# Designing a minibinder for a halobacterial DUF7344 protein

The target is a DUF7344 domain-containing protein from Halobacteria.

Target sequence: MTEIRGKIDGQHGPPLDDFFEAMADRHRRHVLYYFREHDEDVASTADLVSFLLEHDSDRPERETVATRLHHVTLPKLADCGLLEYDPRSETVRYRDDHRFEDCIDHSAWTEFQST

Starting binder sequence: NVEGYSKEELLEQLEEVERLIKEAGISIKSPHFQRMIRILENVENLDPEEIQDVLILIDVARLLIAMRKEERQ

Predicted complex (target, then binder):
């Protein structure tokens, strides 16, 4: 049986629970902020690493941030349904979802203004 | 950083939004709030980044509750 259910949740974007999970980690939030601050839905992982470094007060090594981004942060965001990550091309495509735009923007303002 | 918050106030807000999320019918696959509550309970001194993380999570929860209420009305 190969019946396609057009109403199955995988066709509607991420559930609220998956979005909440994505926002529960600082680096996952900062990746989402990047895409909200830039009009392009596609980014290289190198650009994301630079953005994370710019906003990390601990001044971590670039290699440490890049390793976590590749192996932890981006895979989790993809599992949550918020982006697509191609490790071969080192490219990330943001899945624009109007439901969450205001939440992401508000969180970015709060997080970047409270320092 | 919002330094006007004590650990106890943050815990009360986390418990409040957890209750409101459940009442709004938002399904949570993992116990995010319980994890954050355990972190707060085990920290003697909150650093500014930890306070910020908790406040952001609370803000996100409140926005999701509002979104769910709009969808159900």
């Amino acid at each position: 049986m190969t019946e396609i259910r057009g109403k199955i949740d995988g066709q509607h974007g991420p559930p609220l629970d998956d979005f909440f999970e994505a926002m529960a980690d600082r680096h996952r939030r900062h990746v989402l902020y990047y895409f909200r601050e830039h009009d392009e839905d596609v980014a290289s992982t190198a650009d994301l690493v630079s953005f994370l470094l710019e906003h990390d007060s601990d001044r971590p090594e670039r290699e440490t941030v890049a390793t976590r981004l590749h192996h932890v942060t981006l895979p989790k965001l993809a599992d949550c349904g918020l982006l697509e990550y191609d490790p071969r091309s080192e490219t990330v495509r943001y899945r624009d979802d109007h439901r969450f735009e205001d939440c992401i923007d508000h969180s970015a303002w709060t997080e970047f203004q409270s320092t | 950083n919002v330094e006007g918050y004590s650990k106890e106030e943050l815990l009360e807000q986390l418990e409040e939004v957890e209750r409101l999320i459940k009442e709004a019918g938002i399904s949570i696959k993992s116990p995010h709030f319980q994890r954050m509550i355990r972190i707060l309970e085990n920290v003697e001194n909150l650093d500014p980044e930890e306070i910020q993380d908790v406040l952001i999570l609370i803000d996100v929860a409140r926005l999701l509750i509002a979104m769910r209420k709009e969808e159900r009305q």

Every structure and every change in binding described here is a computer prediction, not a measurement.

## Ile21Met

The binder's Ile21, in its first helix, makes no lasting contact with the target. What happens when it becomes methionine?

The edit is predicted to stabilize the complex, and the result becomes the working design. Met21 reaches the target's Phe20, probably because its longer, flexible side chain spans a gap that branched isoleucine cannot. Elsewhere, the binder's Leu64 gains the target's Leu16, while the binder's Leu63 loses the target's His106.

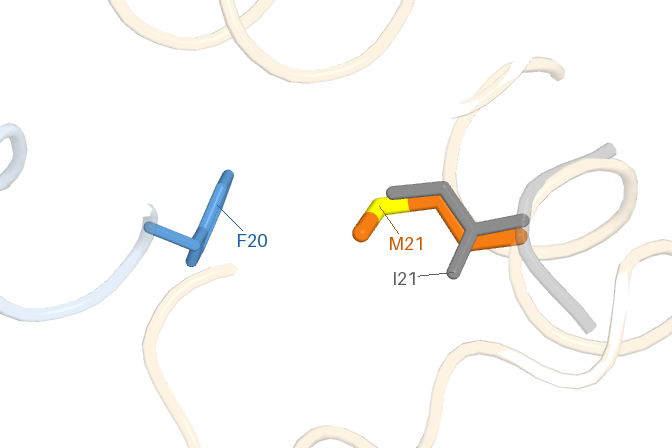
Ile21Met beside the target's Phe20, with the old side chain in gray, the new one in orange and the target in blue. Each close-up shows one of several predicted models, with close polar atoms joined by dashes; a bond that most other predictions lack is treated as absent in the text.

## Glu49Tyr and Ile56His

In the binder's third helix, Glu49 forms a salt bridge with the target's Arg26 and a hydrogen bond with its Ser57. Ile56 rests against the target's Arg29, Ser107, Thr110 and Glu111. How do two aromatic replacements fare?

They are predicted to destabilize the complex severely and are dropped. The binder can no longer be placed reliably, so its new contacts are unknown. Losing the salt bridge or forcing a polar ring into isoleucine's place could each be responsible.

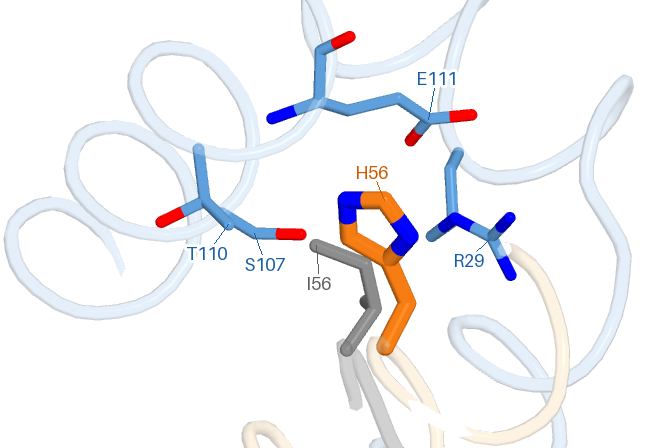
Ile56His with the target's Arg29, Ser107, Thr110 and Glu111.

## Arg38Asp and Leu63Met

The binder's Arg38, in the second helix, stays clear of the target, while Leu63, in the third, touches the target's Cys103. What comes of reversing one charge and lengthening one nonpolar side chain?

This step is predicted to stabilize the complex and is carried forward. Asp38 also stays clear, but Met63 touches both Cys103 and His106 on the target. Methionine's reach is a plausible reason, although Asp38 may contribute by making the binder more negative.

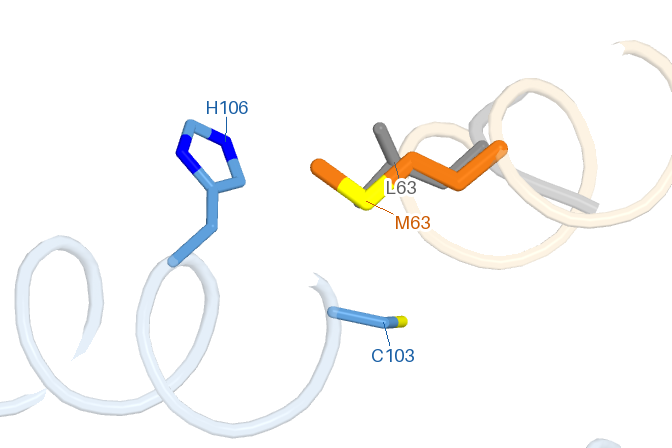
Leu63Met with the target's Cys103 and His106.

## Asp53Glu and Met67Ile

Along the binder's third helix, Asp53 forms salt bridges with the target's Arg26 and Arg29, and Met67 lies against the target's Arg99 and Phe100. Do these conservative edits matter?

Together they are predicted to stabilize the complex, and both join the working design. Glu53 keeps only the bridge to Arg29. Ile67 touches the target's Leu16 and Phe100, and the binder's Glu71 now pairs with Arg99. That arrangement may suit the surface better, matching nonpolar groups with each other and charge with opposite charge.

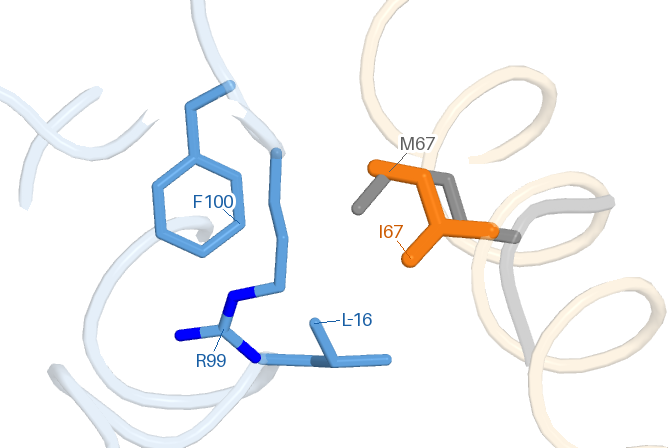
Met67Ile with the target's Leu16, Arg99 and Phe100.

## Pro48Glu and Glu49Asp

The binder's Pro48, early in the third helix, has no regular partner. Its neighbor Glu49 hydrogen-bonds to the target's Ser57 but sits near the target's similarly charged Asp58. What does rearranging the acids here do?

Predicted stability is essentially unchanged, and the working design stays as it is. Glu48 finds no partner, and Asp49 only grazes the target's Arg26. Losing a hydrogen bond may be offset by escaping a repulsion.

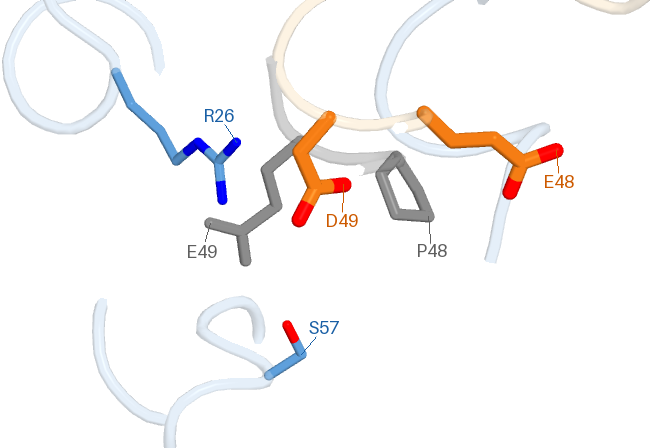
Glu49Asp and Pro48Glu with the target's Arg26 and Ser57.

## Ile28Tyr and Ala61Val

The binder's Ile28, in the loop before the second helix, currently has no firm hold on the target. Ala61, in the third helix, just brushes the target's Phe20. What do larger side chains bring?

The pair is predicted to destabilize the complex and is set aside. Tyr28 makes no lasting contact. Val61 does meet Phe20, but the binder's Leu57 and Val60 lose it, suggesting that the added bulk displaces useful neighbors.

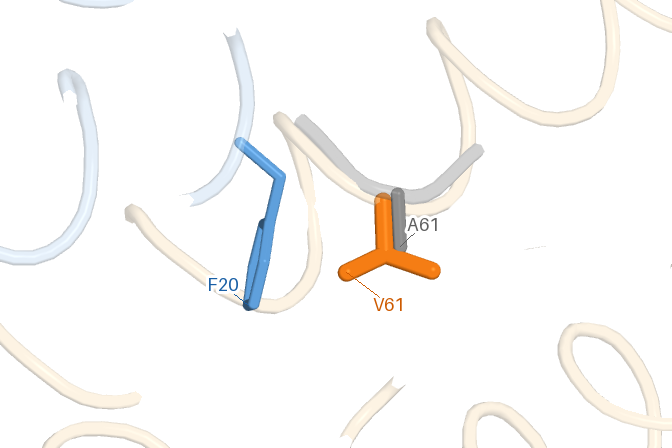
Ala61Val with the target's Phe20.

## Lys29Val and Ala61Gln

The binder's Lys29, in the same loop, is unengaged at this point, and Ala61 still skims the target's Phe20. How does a longer, polar residue at 61 do alongside valine at 29?

The prediction is a destabilized complex, so neither edit is kept. Val29 gains no partner, and Gln61 touches Phe20 while the binder's Phe33 loses it. Position 61 may have little spare room, though both enlargements come with a second edit.

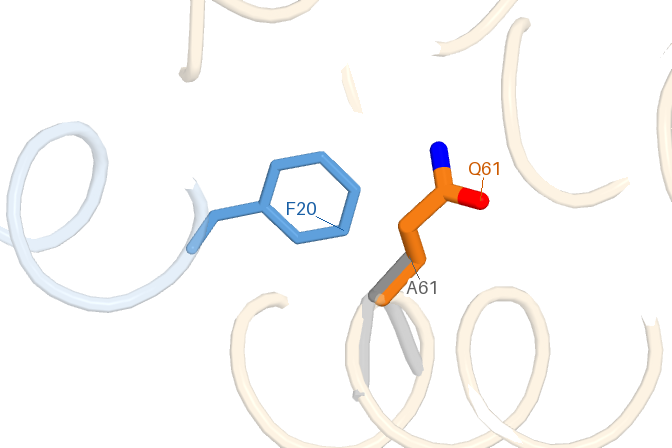
Ala61Gln with the target's Phe20.

## Val2Met and Leu64Arg

Val2, near the binder's N terminus, is out of regular contact. Leu64, in the third helix, nestles among the target's Leu16, Phe19, Phe20 and Phe100. What happens with methionine at the first site and a charge at the second?

This step is predicted to destabilize the complex greatly and is discarded. Met2 grazes the target's Ser114. Arg64 forms a salt bridge with the target's Asp17 but gives up the whole nonpolar cluster. An exposed ion pair is probably poor compensation for a buried leucine.

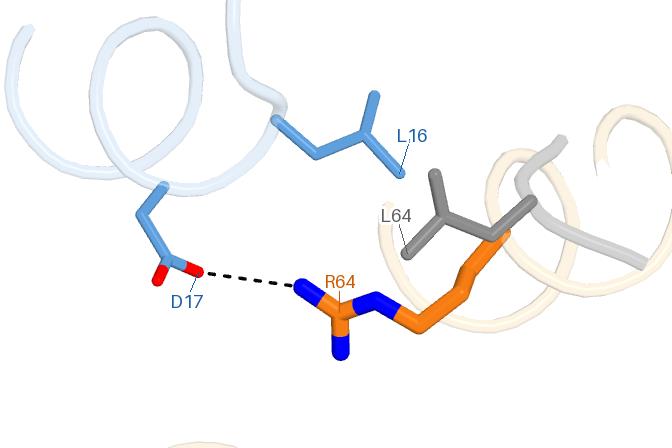
Leu64Arg with the target's Leu16 and Asp17, the old binder overlaid on the new pose.

## Val2Ile and His32Ile

The binder's Val2 remains unengaged. His32, in the second helix, lies against the target's Phe20, Glu21 and Ala24 and hydrogen-bonds to Glu21. How does isoleucine do at both sites?

The edits are predicted to stabilize the complex and enter the working design. Ile2 has no steady partner yet. Ile32 keeps histidine's neighbors without the hydrogen bond, and the binder's Ile28 gains the target's Asp17. Nonpolar cover for Phe20 and Ala24 may be worth more than that bond, although the two edits are not tested separately.

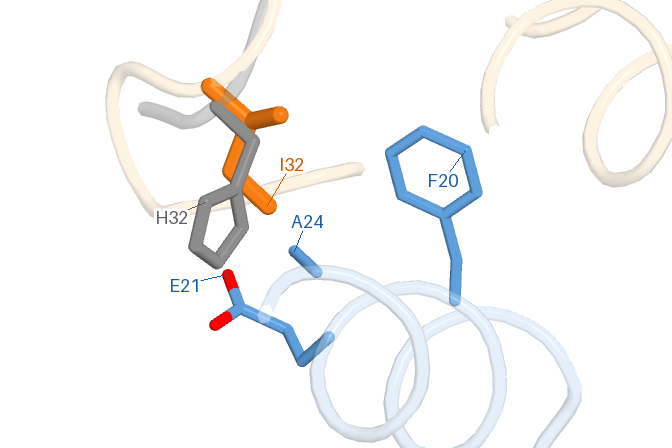
His32Ile with the target's Phe20, Glu21 and Ala24.

## Gln52Lys and Val60Leu

In the binder's third helix, Gln52 hydrogen-bonds to the backbone of the target's Thr110 and Glu111. Val60 touches the target's Phe20, Met23 and Cys103. What follows from lengthening both?

A stabilized complex is predicted, and both edits are carried forward. Lys52 bonds to the target's backbone at Glu111 and Gln113, while Leu60 adds the target's Phe19 to valine's partners. Leucine probably fills the nonpolar surface more fully, and lysine's positive charge may suit the acidic Glu111.

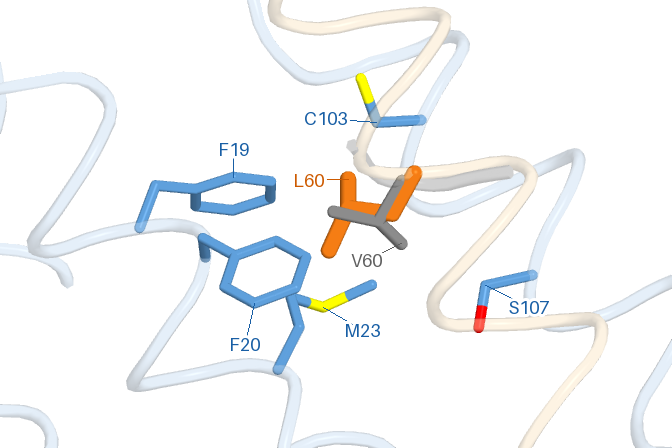
Val60Leu with the target's Phe19, Phe20, Met23, Cys103 and Ser107.

## Ile28Asp

The binder's loop residue Ile28 now rests on the target's Asp17 and Phe20. What does an acid do in its place?

This single edit is predicted to destabilize the complex sharply and is not kept. Asp28 holds no contact, and the binder's Met21 and Ile26 lose their target partners too. Repulsion from Asp17 and the cost of burying a charge against Phe20 likely push this region away.

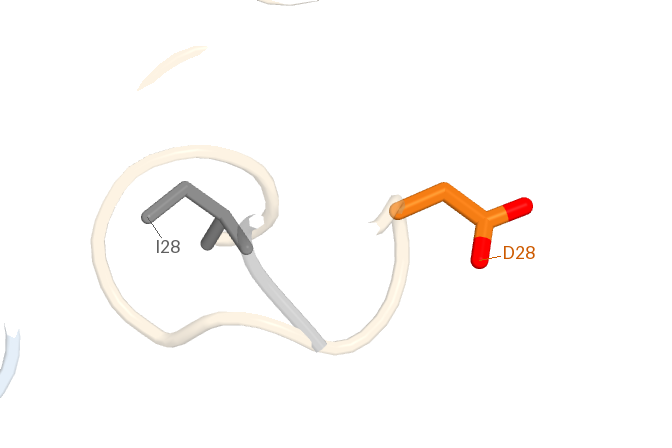
Ile28Asp, with the old binder overlaid on the new pose and no target residue near enough to draw.

## Pro48Ser and Leu60Ile

The binder's Pro48 now touches the target's Thr115, and Leu60 sits among the target's Phe19, Phe20, Met23 and Cys103. How does the complex respond to serine at 48 and an isomer of leucine at 60?

The edits are predicted to destabilize it, so the working design stands. Ser48 loses Thr115, and Ile60 retains only Phe20 and Met23. Like valine, isoleucine branches close to the backbone and misses Phe19, which suggests that shape matters here as well as size.

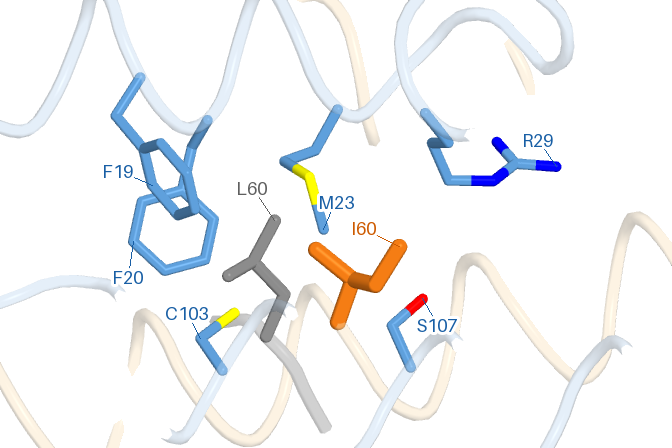
Leu60Ile with the target's Phe19, Phe20, Met23, Arg29, Cys103 and Ser107.

## Ile26Met and Arg68Leu

The binder's Ile26, in the loop, contacts the target's Leu16 and Asp17. Arg68, late in the third helix, also leans on Leu16. What do methionine and leucine make of this patch?

A large destabilization is predicted, and both edits are dropped. Leu68 still touches Leu16, but Met26 loses contact, and the binder's Ile28 comes away from the target's Asp17 and Phe20. Ile26 may help seat the loop, though removing a positive charge from this acidic neighborhood could also contribute.

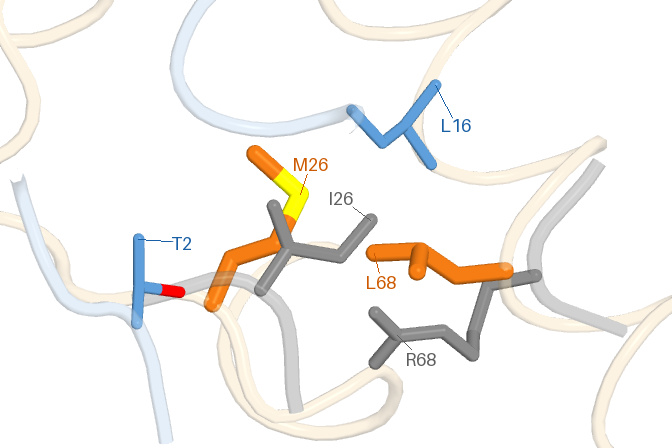
Ile26Met and Arg68Leu with the target's Thr2 and Leu16, the old binder overlaid on the new pose.

## Ala61Gly and Leu64Ala

The binder's Ala61 lightly touches the target's Phe20, while Leu64 meets the target's Leu16, Phe19, Phe20 and Phe100. What is the effect of trimming both?

The step is predicted to destabilize the complex and is left behind. Gly61 still skims Phe20, but Ala64 reaches only Leu16. The binder's Arg68 gains a salt bridge with the target's Asp17, which apparently cannot make up for the lost aromatic contacts. As with arginine at 64, leucine's nonpolar fit seems to be missed.

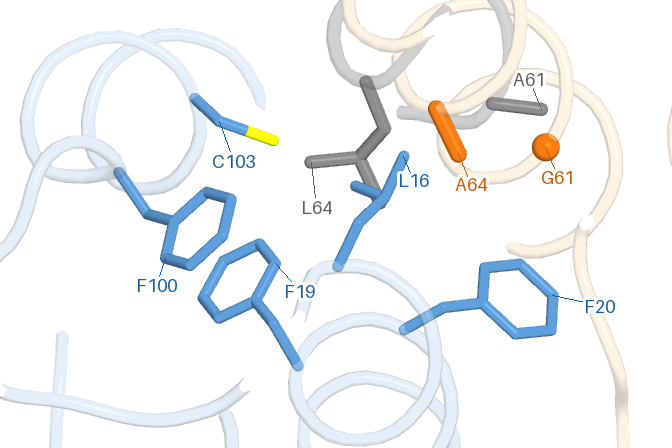
Leu64Ala and Ala61Gly with the target's Leu16, Phe19, Phe20, Phe100 and Cys103.

## Phe33Trp and Arg68His

The binder's Phe33, in the second helix, lies against the target's Phe20, and Arg68 against the target's Leu16. How do tryptophan and histidine compare?

They are predicted to destabilize the complex and are not adopted. Both keep their predecessors' partners, and the binder's Ser30 even gains a hydrogen bond to the target's Glu21. The contacts do not explain this result.

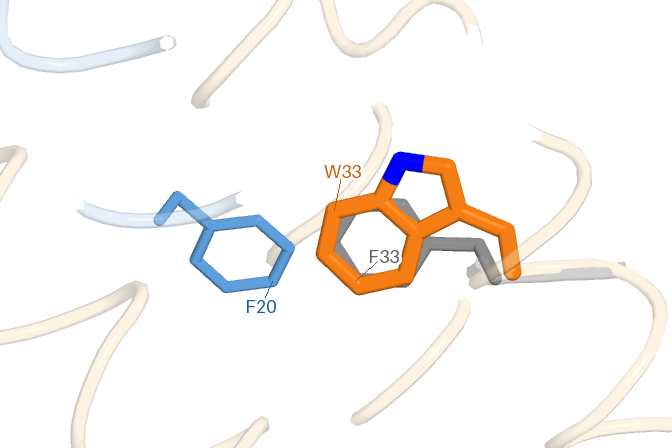
Phe33Trp with the target's Phe20.

## Pro48Glu and Ala61Gly

The binder's Pro48 touches the target's Thr115, and Ala61 brushes the target's Phe20. What happens when these two earlier edits are combined?

The complex is predicted to be about as stable as before, and the working design is retained. Glu48 keeps Thr115, and Gly61 stays in faint contact with Phe20. Glycine's apparent tolerance here points to Leu64Ala as the likelier cause of the loss when those two came together.

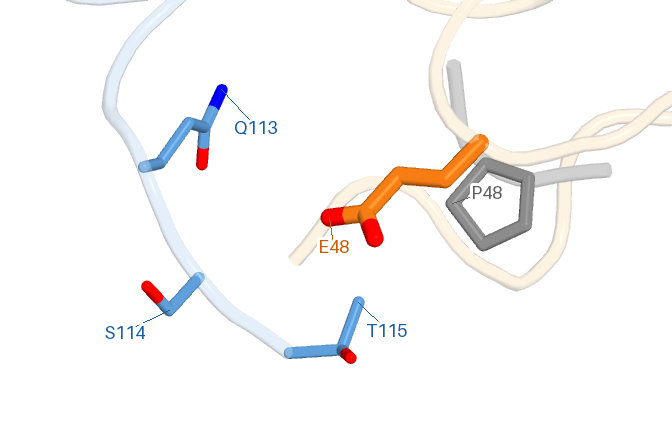
Pro48Glu with the target's Gln113, Ser114 and Thr115.

## Glu53Gln and Ile56Val

The binder's Glu53 forms a salt bridge with the target's Arg29 but lies near the target's acidic Glu111. Ile56 contacts the target's Arg29, Thr110 and Glu111. What comes of neutralizing one and shortening the other?

No clear change in stability is predicted, and the edits are not carried forward. Gln53 only grazes the target's Ala24 and Arg29, while Val56 trades Arg29 for the target's Ser107. Removing an attraction and a repulsion together may roughly cancel.

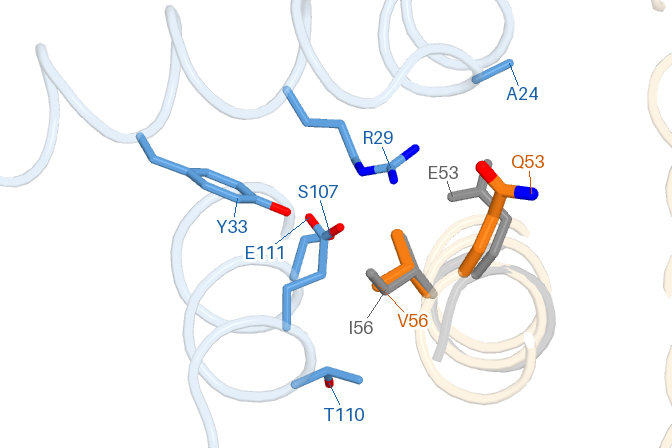
Ile56Val and Glu53Gln with the target's Ala24, Arg29, Tyr33, Ser107, Thr110 and Glu111.

## Ser27Glu and Glu49Ala

The binder's loop residue Ser27 just reaches the target's Asp17, and Glu49 now only skims the target's Thr115. Does moving an acid from one site to the other matter?

Predicted stability stays about level, leaving the working design unchanged. Glu27 still only brushes Asp17, and Ala49 has no lasting contact. Both positions seem too peripheral in this design to carry much weight.

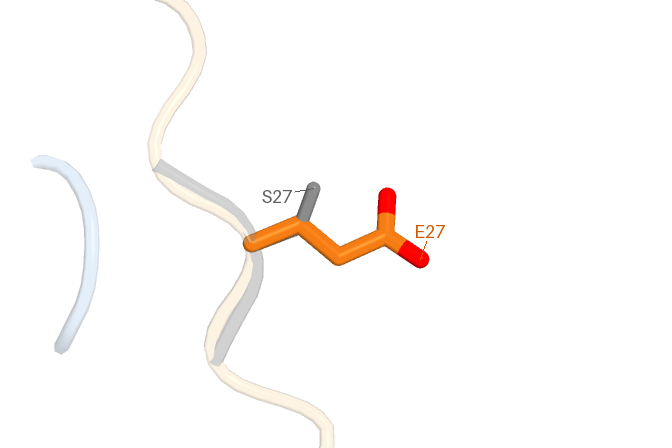
Ser27Glu, with no target residue near enough to draw.

## The final design

The best design combines Val2Ile, Ile21Met, His32Ile, Arg38Asp, Gln52Lys, Asp53Glu, Val60Leu, Leu63Met and Met67Ile. Its interface is modelled with confidence, and it is predicted to form a far more stable complex than the starting binder.

Final binder sequence: NIEGYSKEELLEQLEEVERLMKEAGISIKSPIFQRMIDILENVENLDPEEIKEVLILIDLARMLIAIRKEERQ

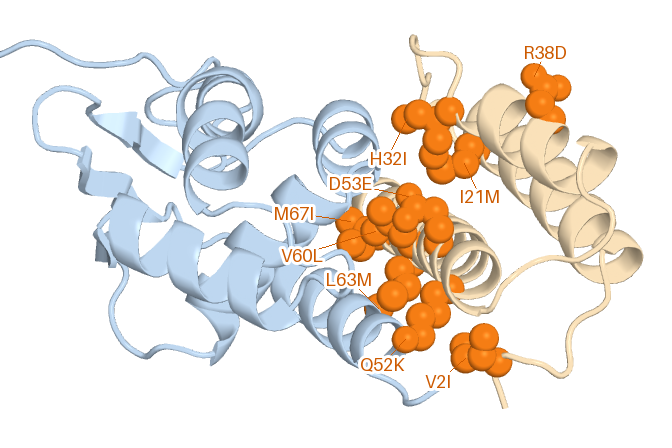
The whole final complex, with the target in pale blue, the binder in pale orange and side chains that differ from the start as orange spheres.

## What this target wants from a binder

The predictions favor close nonpolar cover of the target's Phe20 and its neighbors Leu16, Phe19, Met23, Ala24, Phe100 and Cys103. Leucines at binder positions 60 and 64 form the center, supported by Met21, Ile32, Phe33, Leu57, Met63 and Ile67. Isoleucines at 26 and 28 appear to seat the binder's loop by the target's Leu16 and Asp17.

Around this core, the favored design uses the binder's Lys52 to bond to the target's backbone at Glu111 and Gln113, and its Glu53 and Glu71 to pair with the target's Arg29 and Arg99. Binder positions 27, 48, 49 and 53 tolerate some variation, and position 56 accepts isoleucine or valine.

The predictions argue most directly against an acid at binder position 28. From paired edits, they also disfavor a charged or small residue at 64, branching near the backbone at 60, and anything larger than alanine at 61. A new salt bridge is not expected to repay the loss of well-fitted nonpolar contact.